Student: Which surface does this nanobody cover on its target, the molybdopterin synthase sulfur carrier subunit from an Acidiferrobacteraceae bacterium?

The target sequence is MDLKIKLVGRLKEYWNDGSSVEVTEGATVLDVLKQLNIPDEEAGMVAINDESVPRKERGIVKVVPGDSMTILPMVHGG

The starting nanobody is QVQLQESGGGLVQAGGSLRLSCAASGSISNNDAMGWYRQAPGKQREFVAISLEGKLFYAGSVKGRFTISRDNAKNTVYLQMNSLEPEDTAVYYCNVIQGYGVYWGQGTQVTVSA

In silico complex, binder last:
């Protein structure tokens, strides 16, 4: 299945092979991060469509056909 | 280089509302992520809401109560905070992610009393 991907900021250094990635049916958010070679701690916010996925739920929430995933880098205060 | 100025924080009673504003200097495009994080005393800074490419994203704890909006002509992002609760008490920081740059405002204090 194809998953639309938007990587923001420095995360583009981990993966830049277009705007979508083919993932195994039943993949979790965490599985997708692993496939993109993005360490979980480097993903500050992950959203499926327009809803953020809590970090504790990344290993549980699954992606489905037609989903978009947006990933912001981990950002630290000043 | 981007400079950010927040305003609109203050003291409000539980159930009340506040509207935060953040004006950016410099060149900001719709493709740049612009939004809000917050930090309560003794806690890590956490995501609240962001506007990116015409789409709006929310933390689950604020969805339905907070509304982010963006005026690209003014390089300004807003956060309308309704149904405020004491746990919303924090310093709210404006954030821009532009290319590899990460920019922060100085923060505005929001205090929600019971």
């Amino acid at each position: 299945m194809d998953l639309k991907i938007k990587l923001v900021g420095r995360l583009k250094e981990y993966w830049n092979d277009g705007s979508s990635v083919e993932v195994t049916e039943g993949a979790t958010v965490l599985d997708v991060l692993k496939q993109l070679n993005i360490p979980d701690e480097e993903a500050g916010m992950v959203a499926i469509n327009d809803e953020s996925v809590p970090r504790k739920e990344r290993g549980i929430v699954k992606v489905v056909p037609g989903d978009s995933m947006t990933i912001l880098p981990m950002v630290h205060g000043g | 280089q981007v400079q950010l100025q927040e305003s609109g924080g203050g003291l409000v009673q539980a159930g009340g509302s506040l509207r935060l504003s953040c004006a950016a200097s410099g060149s900001i495009s719709n493709n740049d992520a612009m939004g809000w994080y917050r930090q309560a005393p003794g806690k890590q800074r956490e995501f609240v809401a962001i506007s990116l490419e015409g789409k709006l994203f929310y933390a689950g704890s604020v969805k339905g109560r907070f509304t982010i909006s963006r005026d690209n002509a003014k390089n300004t992002v807003y956060l309308q905070m309704n149904s405020l609760e004491p746990e919303d008490t924090a310093v709210y920081y404006c954030n821009v992610i532009q290319g590899y740059g990460v920019y922060w405002g100085q923060g505005t204090q929001v205090t929600v009393s019971a």

Tutor: It covers a strand face bearing the target's Val8, Met45, Ala47 and Leu72, the tail around Val75, and a polar rim including Lys6, Glu13 and Asp50. Numbering is sequential along each chain, not an antibody scheme. All structures and binding outcomes here are computed, with no measurements behind them.

Student: In the binder's CDR3, Ile97 rests on the target's Val8 and Pro73, while Gly99 grazes Gly9 and Arg10. Ile97 to Tyr with Gly99 to Lys: keep, cut or indifferent?

Tutor: Cut; predicted binding worsens. Tyr97 additionally reaches Leu72 and Val75, but the binder's Tyr100 loses Gly9, Arg10 and its hydrogen bond to Glu13. The added bulk may displace the loop.

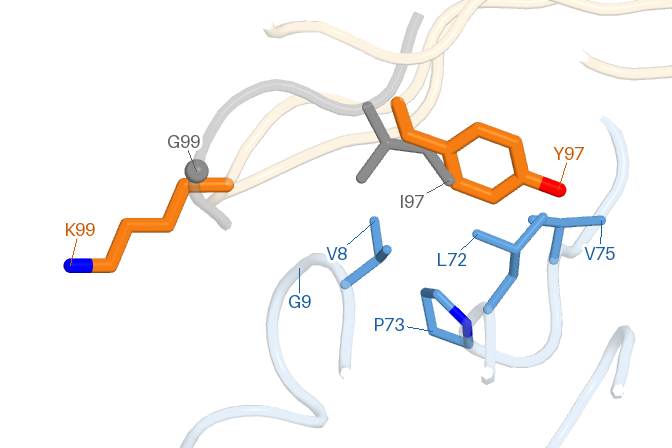
Ile97 to Tyr and Gly99 to Lys near the target's Val8, Gly9 and Pro73, with old side chains gray, new ones orange and target residues blue. Throughout, dashed lines are the polar contacts of just the one model drawn; the text follows the consensus of the predictions, so the two can differ.

Student: CDR2's Phe57 lies against the target's Ala47, Asp50 and Thr70, and Tyr100 against Gly9, Arg10 and Glu13. Does Phe57 to Met with Tyr100 to Arg affect binding?

Tutor: It seems to: predicted binding improves, making this the current lead. Flexible Met57 keeps the same partners, Arg100 forms a salt bridge with Glu13, and the binder's Leu52 now meets Lys6. The charge pairing plausibly helps, though neither mutation is tested alone.

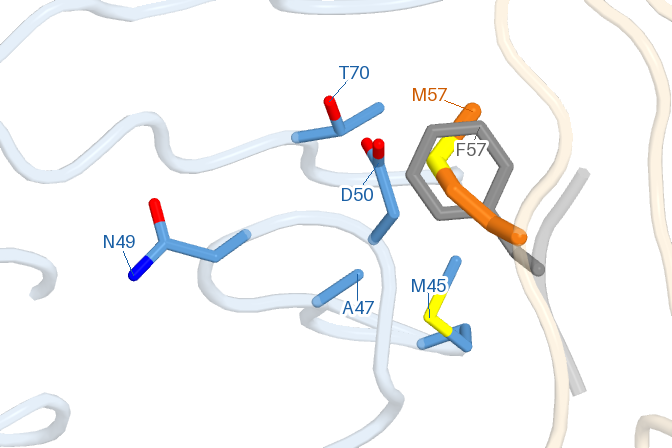
Phe57 to Met beside the target's Ala47, Asp50 and Thr70.

Student: Met57 now occupies that patch, and the binder's Tyr58 pairs its backbone with the target's Asp50 and Ser52. Is Met57 to Lys with Tyr58 to Ser worse than the current lead?

Tutor: Yes, far worse in the prediction. Ser58 retains the backbone bonds. Lys57 bonds to Asn49's backbone and forms a salt bridge with Asp50, but leaves Ala47. Lost nonpolar packing may outweigh those polar gains.

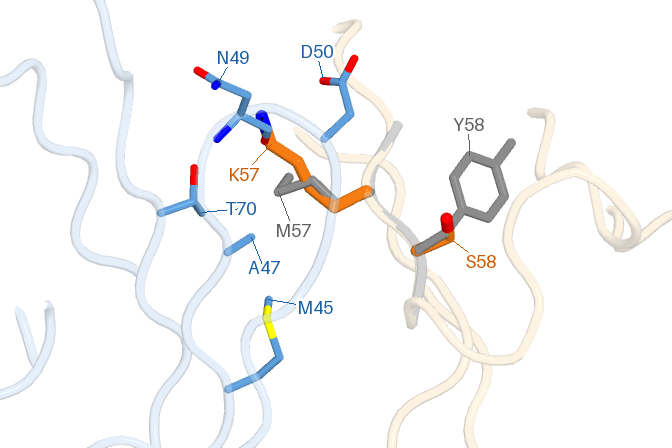
Met57 to Lys and Tyr58 to Ser near the target's Ala47, Asn49 and Asp50.

Student: Does Ile97 to Met, against the target's Val8 and Pro73, damage the interface?

Tutor: No, predicted binding holds, and Ile97 stays. Methionine covers the same nonpolar pair, although some binder contacts with the target's Glu51 and Ser52 disappear.

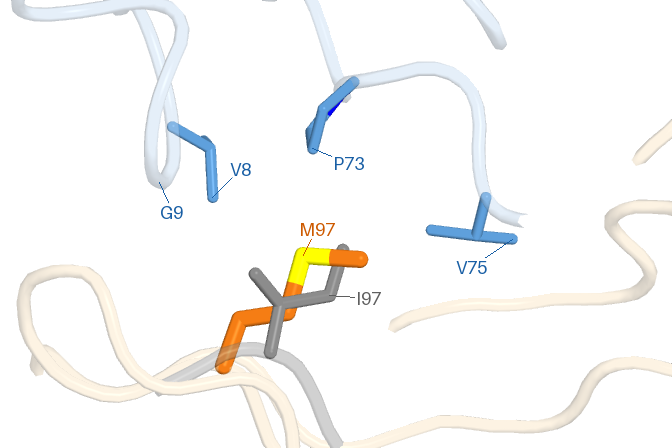
Ile97 to Met beside the target's Val8 and Pro73.

Student: The binder's Leu52 leans on the target's Lys6, and Ile97 on Val8 and Pro73. Is Leu52 to Lys with Ile97 to Leu an improvement or a regression?

Tutor: A large predicted regression. No reliable bound arrangement emerges, so there are no contacts to interpret. Repulsion between the new lysine and Lys6 is one possibility.

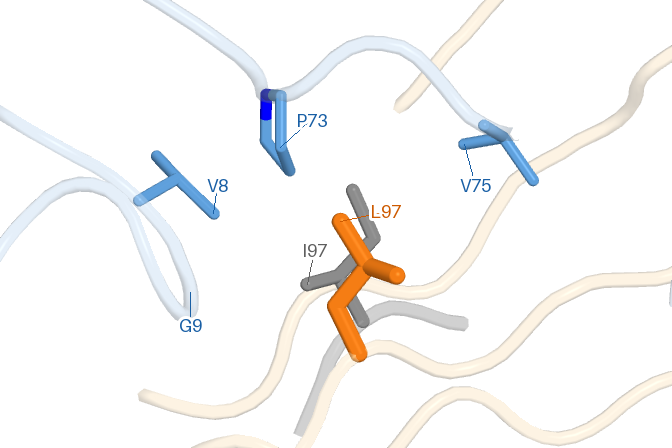
Ile97 to Leu near the target's Val8 and Pro73.

Student: What is your call on Met57 to Phe with Tyr58 to Ala, where the binder meets the target's Ala47, Asp50, Thr70 and Ser52?

Tutor: Cut; modelled binding worsens. Phe57 has methionine's partners, but Ala58 loses the backbone bonds, and the binder's Phe47 leaves the target's Ser52. Tyrosine's ring may help position this edge, or methionine may simply fit better.

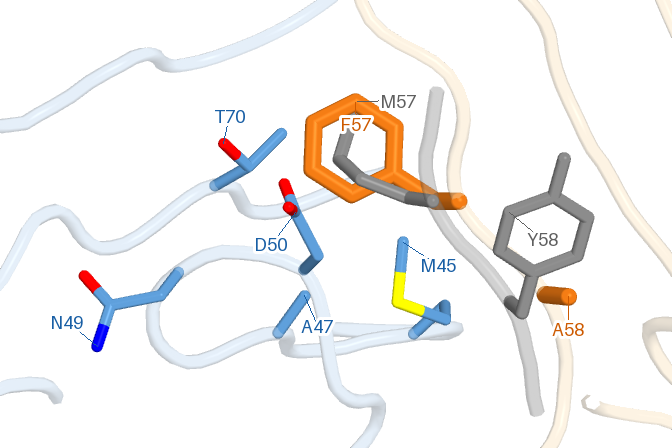
Met57 to Phe and Tyr58 to Ala near the target's Ala47, Asp50 and Thr70.

Student: In CDR2, Ile50 sits on the target's Leu72, and Leu52 on Lys6. Does Ile50 to Leu with Leu52 to Ser affect binding?

Tutor: It seems to: predicted binding weakens sharply, and the binder's placement becomes uncertain. Serine offers little to cover lysine's hydrocarbon stem, and leucine branches differently from isoleucine; either could matter.

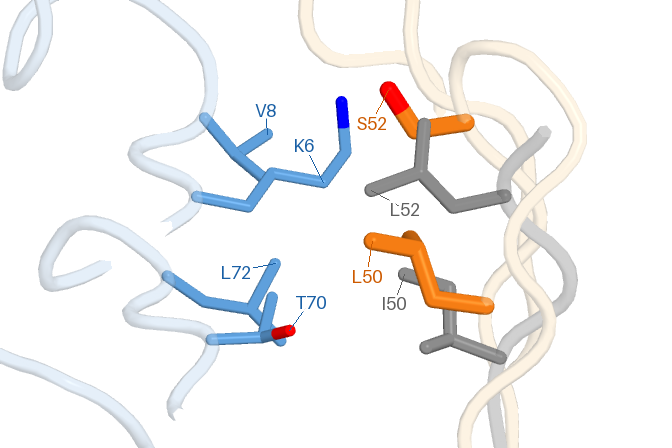
Ile50 to Leu and Leu52 to Ser near the target's Lys6 and Leu72.

Student: CDR2's Lys55 only brushes the target's Asp50. Is the Lys55 to His variant worse?

Tutor: No, it is predicted to be better and becomes the current lead. His55 lies against Asp50 and hydrogen-bonds to it, while Met57 gains the target's Met45, though some contacts with Glu51 and Ser52 go. The compact ring probably holds a hydrogen-bond donor in place better than floppy lysine.

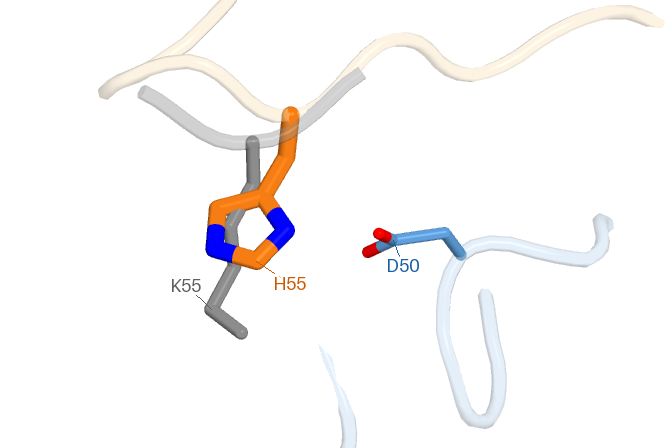
Lys55 to His beside the target's Asp50.

Student: With His55 present, Ile97 still touches the target's Val8 and Pro73. Does Ile97 to Met do damage here?

Tutor: No, computed binding holds again, and the lead is unchanged. Met97 keeps both partners, though the binder's Val102 slips off Val75. This spot seems to accept either nonpolar shape.

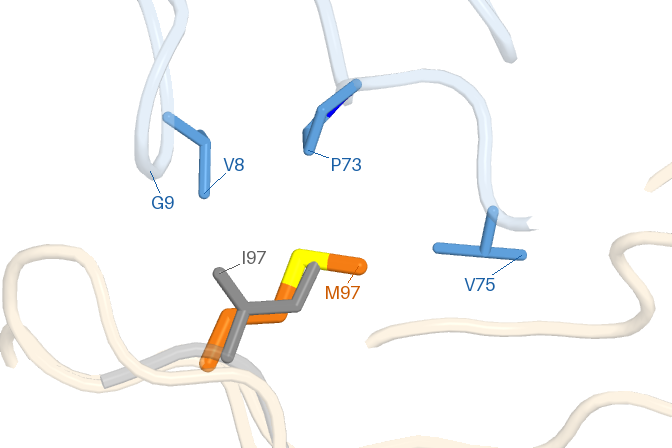
Ile97 to Met against the target's Val8 and Pro73.

Student: The binder's Leu52 contacts Lys6, and its Ala59 skims the target's Ser52. Leu52 to Gln with Ala59 to Leu: improvement or regression?

Tutor: A large regression in predicted binding. Gln52 only grazes Lys6 and Val8, Leu59 adds no firm contact, and the binder's His55 and Tyr58 lose some hold on the rim. Polar glutamine may replace leucine poorly, though Leu59 could share the blame.

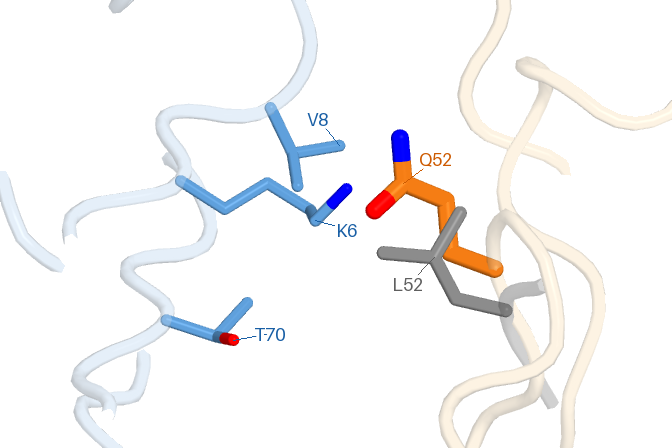
Leu52 to Gln near the target's Lys6, Val8 and Thr70.

Student: CDR2's Leu56 hardly reaches the target's Asp50. Keep or cut Leu56 to Thr?

Tutor: Indifferent; predicted binding is flat, so Leu56 remains. Threonine is equally peripheral, which probably explains the tolerance, although the binder's Lys63 regains packing with Glu51.

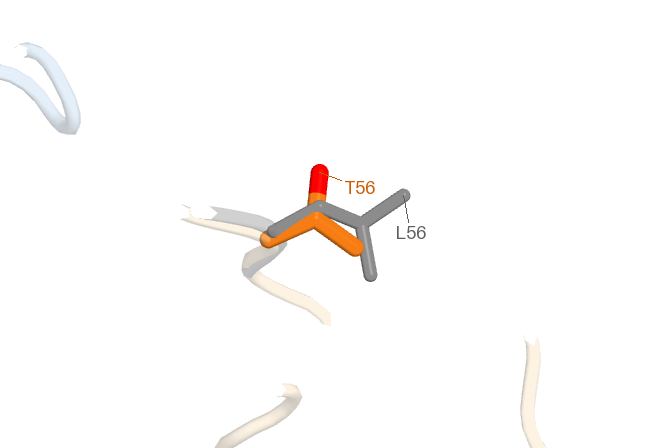
Leu56 to Thr, with no target residue close enough to draw.

Student: The binder's Leu52 rests on the target's Lys6, and Glu53 forms a salt bridge with it. Does Leu52 to Gly with Glu53 to His affect binding?

Tutor: It seems to: predicted binding falls steeply, with no dependable docked structure. Removing both the nonpolar cover and the negative charge probably leaves Lys6 without a good partner.

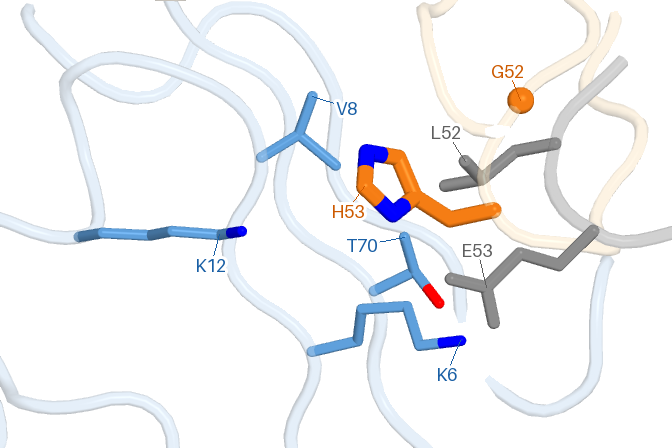
Leu52 to Gly and Glu53 to His near the target's Lys6 and Val8.

Student: CDR3's Val102 nestles against the target's Val75. Is Val102 to Lys worse than the current lead?

Tutor: Yes, the prediction is far worse, and no convincing complex forms. This mutation alone suffices, likely because it puts a long, charged side chain where the binder's Tyr37 and Trp104 also surround nonpolar Val75.

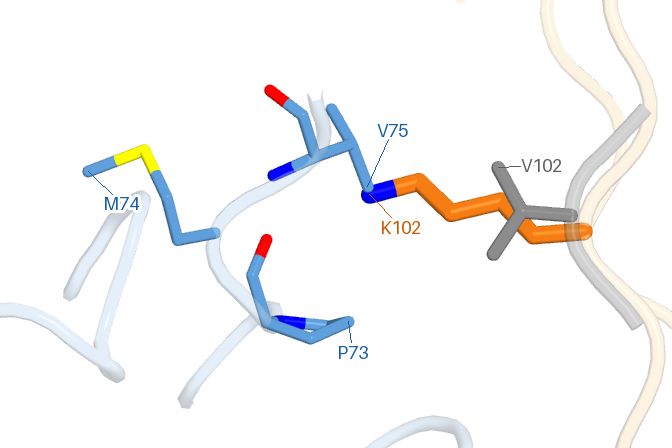
Val102 to Lys, laid onto the earlier design's pose, near the target's Pro73, Met74 and Val75.

Student: Leu56 skirts the target's Asp50, and CDR3's Gly101 has no consistent partner. Does Leu56 to Thr with Gly101 to Asp harm the interface?

Tutor: No, binding is expected to hold, and neither is carried forward. Thr56 stays marginal and Asp101 finds no lasting contact, so the charge is probably tolerated because it avoids the interface.

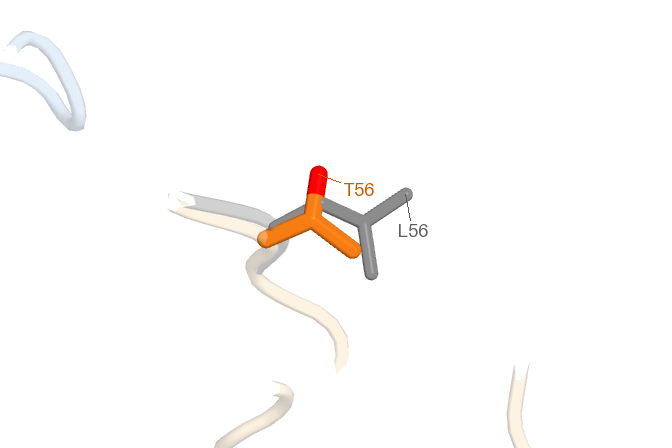
Leu56 to Thr, with no target residue within drawing range.

Student: The binder's Ile50 touches the target's Leu72, and Ala59 just reaches Ser52. Is Ile50 to Val with Ala59 to Val an improvement or a regression?

Tutor: A predicted improvement, and the new current lead. Val50 still meets Leu72, and Val59 still only skims Ser52, so the contacts don't explain the gain. Valine favors strands and might steady CDR2, but neither mutation can be credited separately.

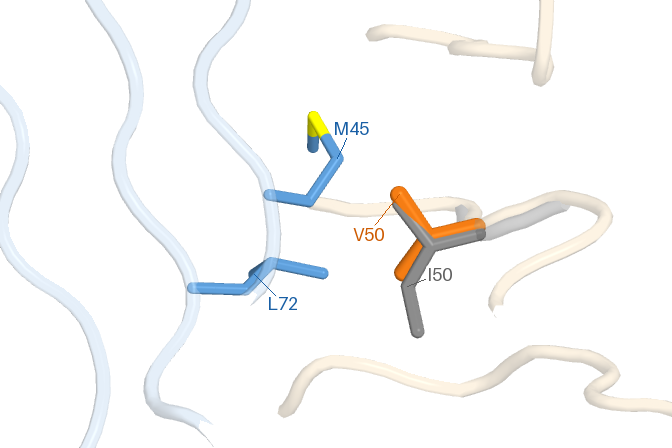
Ile50 to Val beside the target's Met45 and Leu72.

Student: Glu53 pairs with the target's Lys6, and Met57 covers Met45, Ala47, Asp50 and Thr70. Your call on Glu53 to Gly with Met57 to Tyr?

Tutor: Cut; predicted binding worsens. Tyr57 keeps those partners and adds a hydrogen bond to Thr70, but Gly53 loses touch with the target. The missing salt bridge is a likely cost, though the ring may also fit less well.

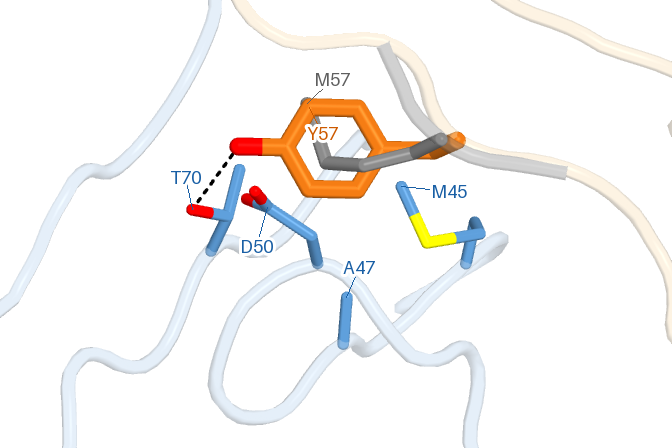
Met57 to Tyr near the target's Met45, Ala47, Asp50 and Thr70.

Student: Which design comes out best overall?

Tutor: The one carrying Ile50 to Val, Lys55 to His, Phe57 to Met, Ala59 to Val and Tyr100 to Arg. Its interface is confidently modelled, and it is predicted to bind far better than the start.

Its sequence is QVQLQESGGGLVQAGGSLRLSCAASGSISNNDAMGWYRQAPGKQREFVAVSLEGHLMYVGSVKGRFTISRDNAKNTVYLQMNSLEPEDTAVYYCNVIQGRGVYWGQGTQVTVSA

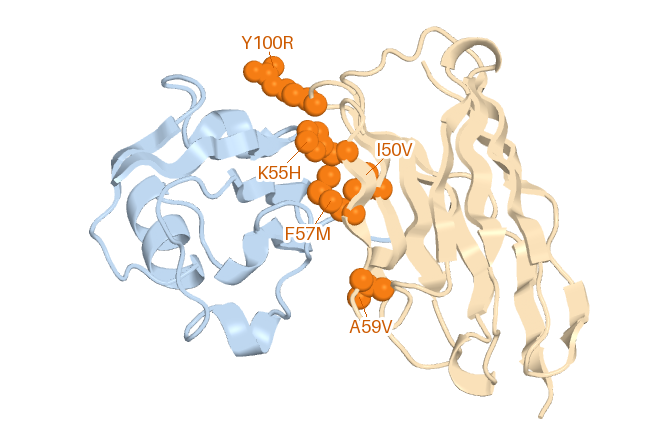
The whole final complex, with the target pale blue, the binder pale orange and side chains that differ from the start as orange spheres.

Student: So what does this target want from a binder?

Tutor: The predictions favor a nonpolar center: the binder's Phe47, Val50 and Met57 over the target's Met45, Ala47 and Leu72, isoleucine or methionine at 97 against Val8 and Pro73, and Tyr37, Val102 and Trp104 around Val75.

At the rim they favor matched partners: the binder's Leu52 and acidic Glu53 at Lys6, His55 hydrogen-bonding to Asp50, basic Arg100 at Glu13, and Tyr58's backbone beside the target's Ser52. Binder positions 56 and 101 look tolerant.

Above all, they argue against lysine at binder position 102. Variants that replace Leu52, Glu53 or Tyr58, or put lysine at 57, also fare worse, though always alongside another mutation. An extra hydrogen bond or salt bridge does not guarantee a predicted gain when existing packing or charge pairing is given up.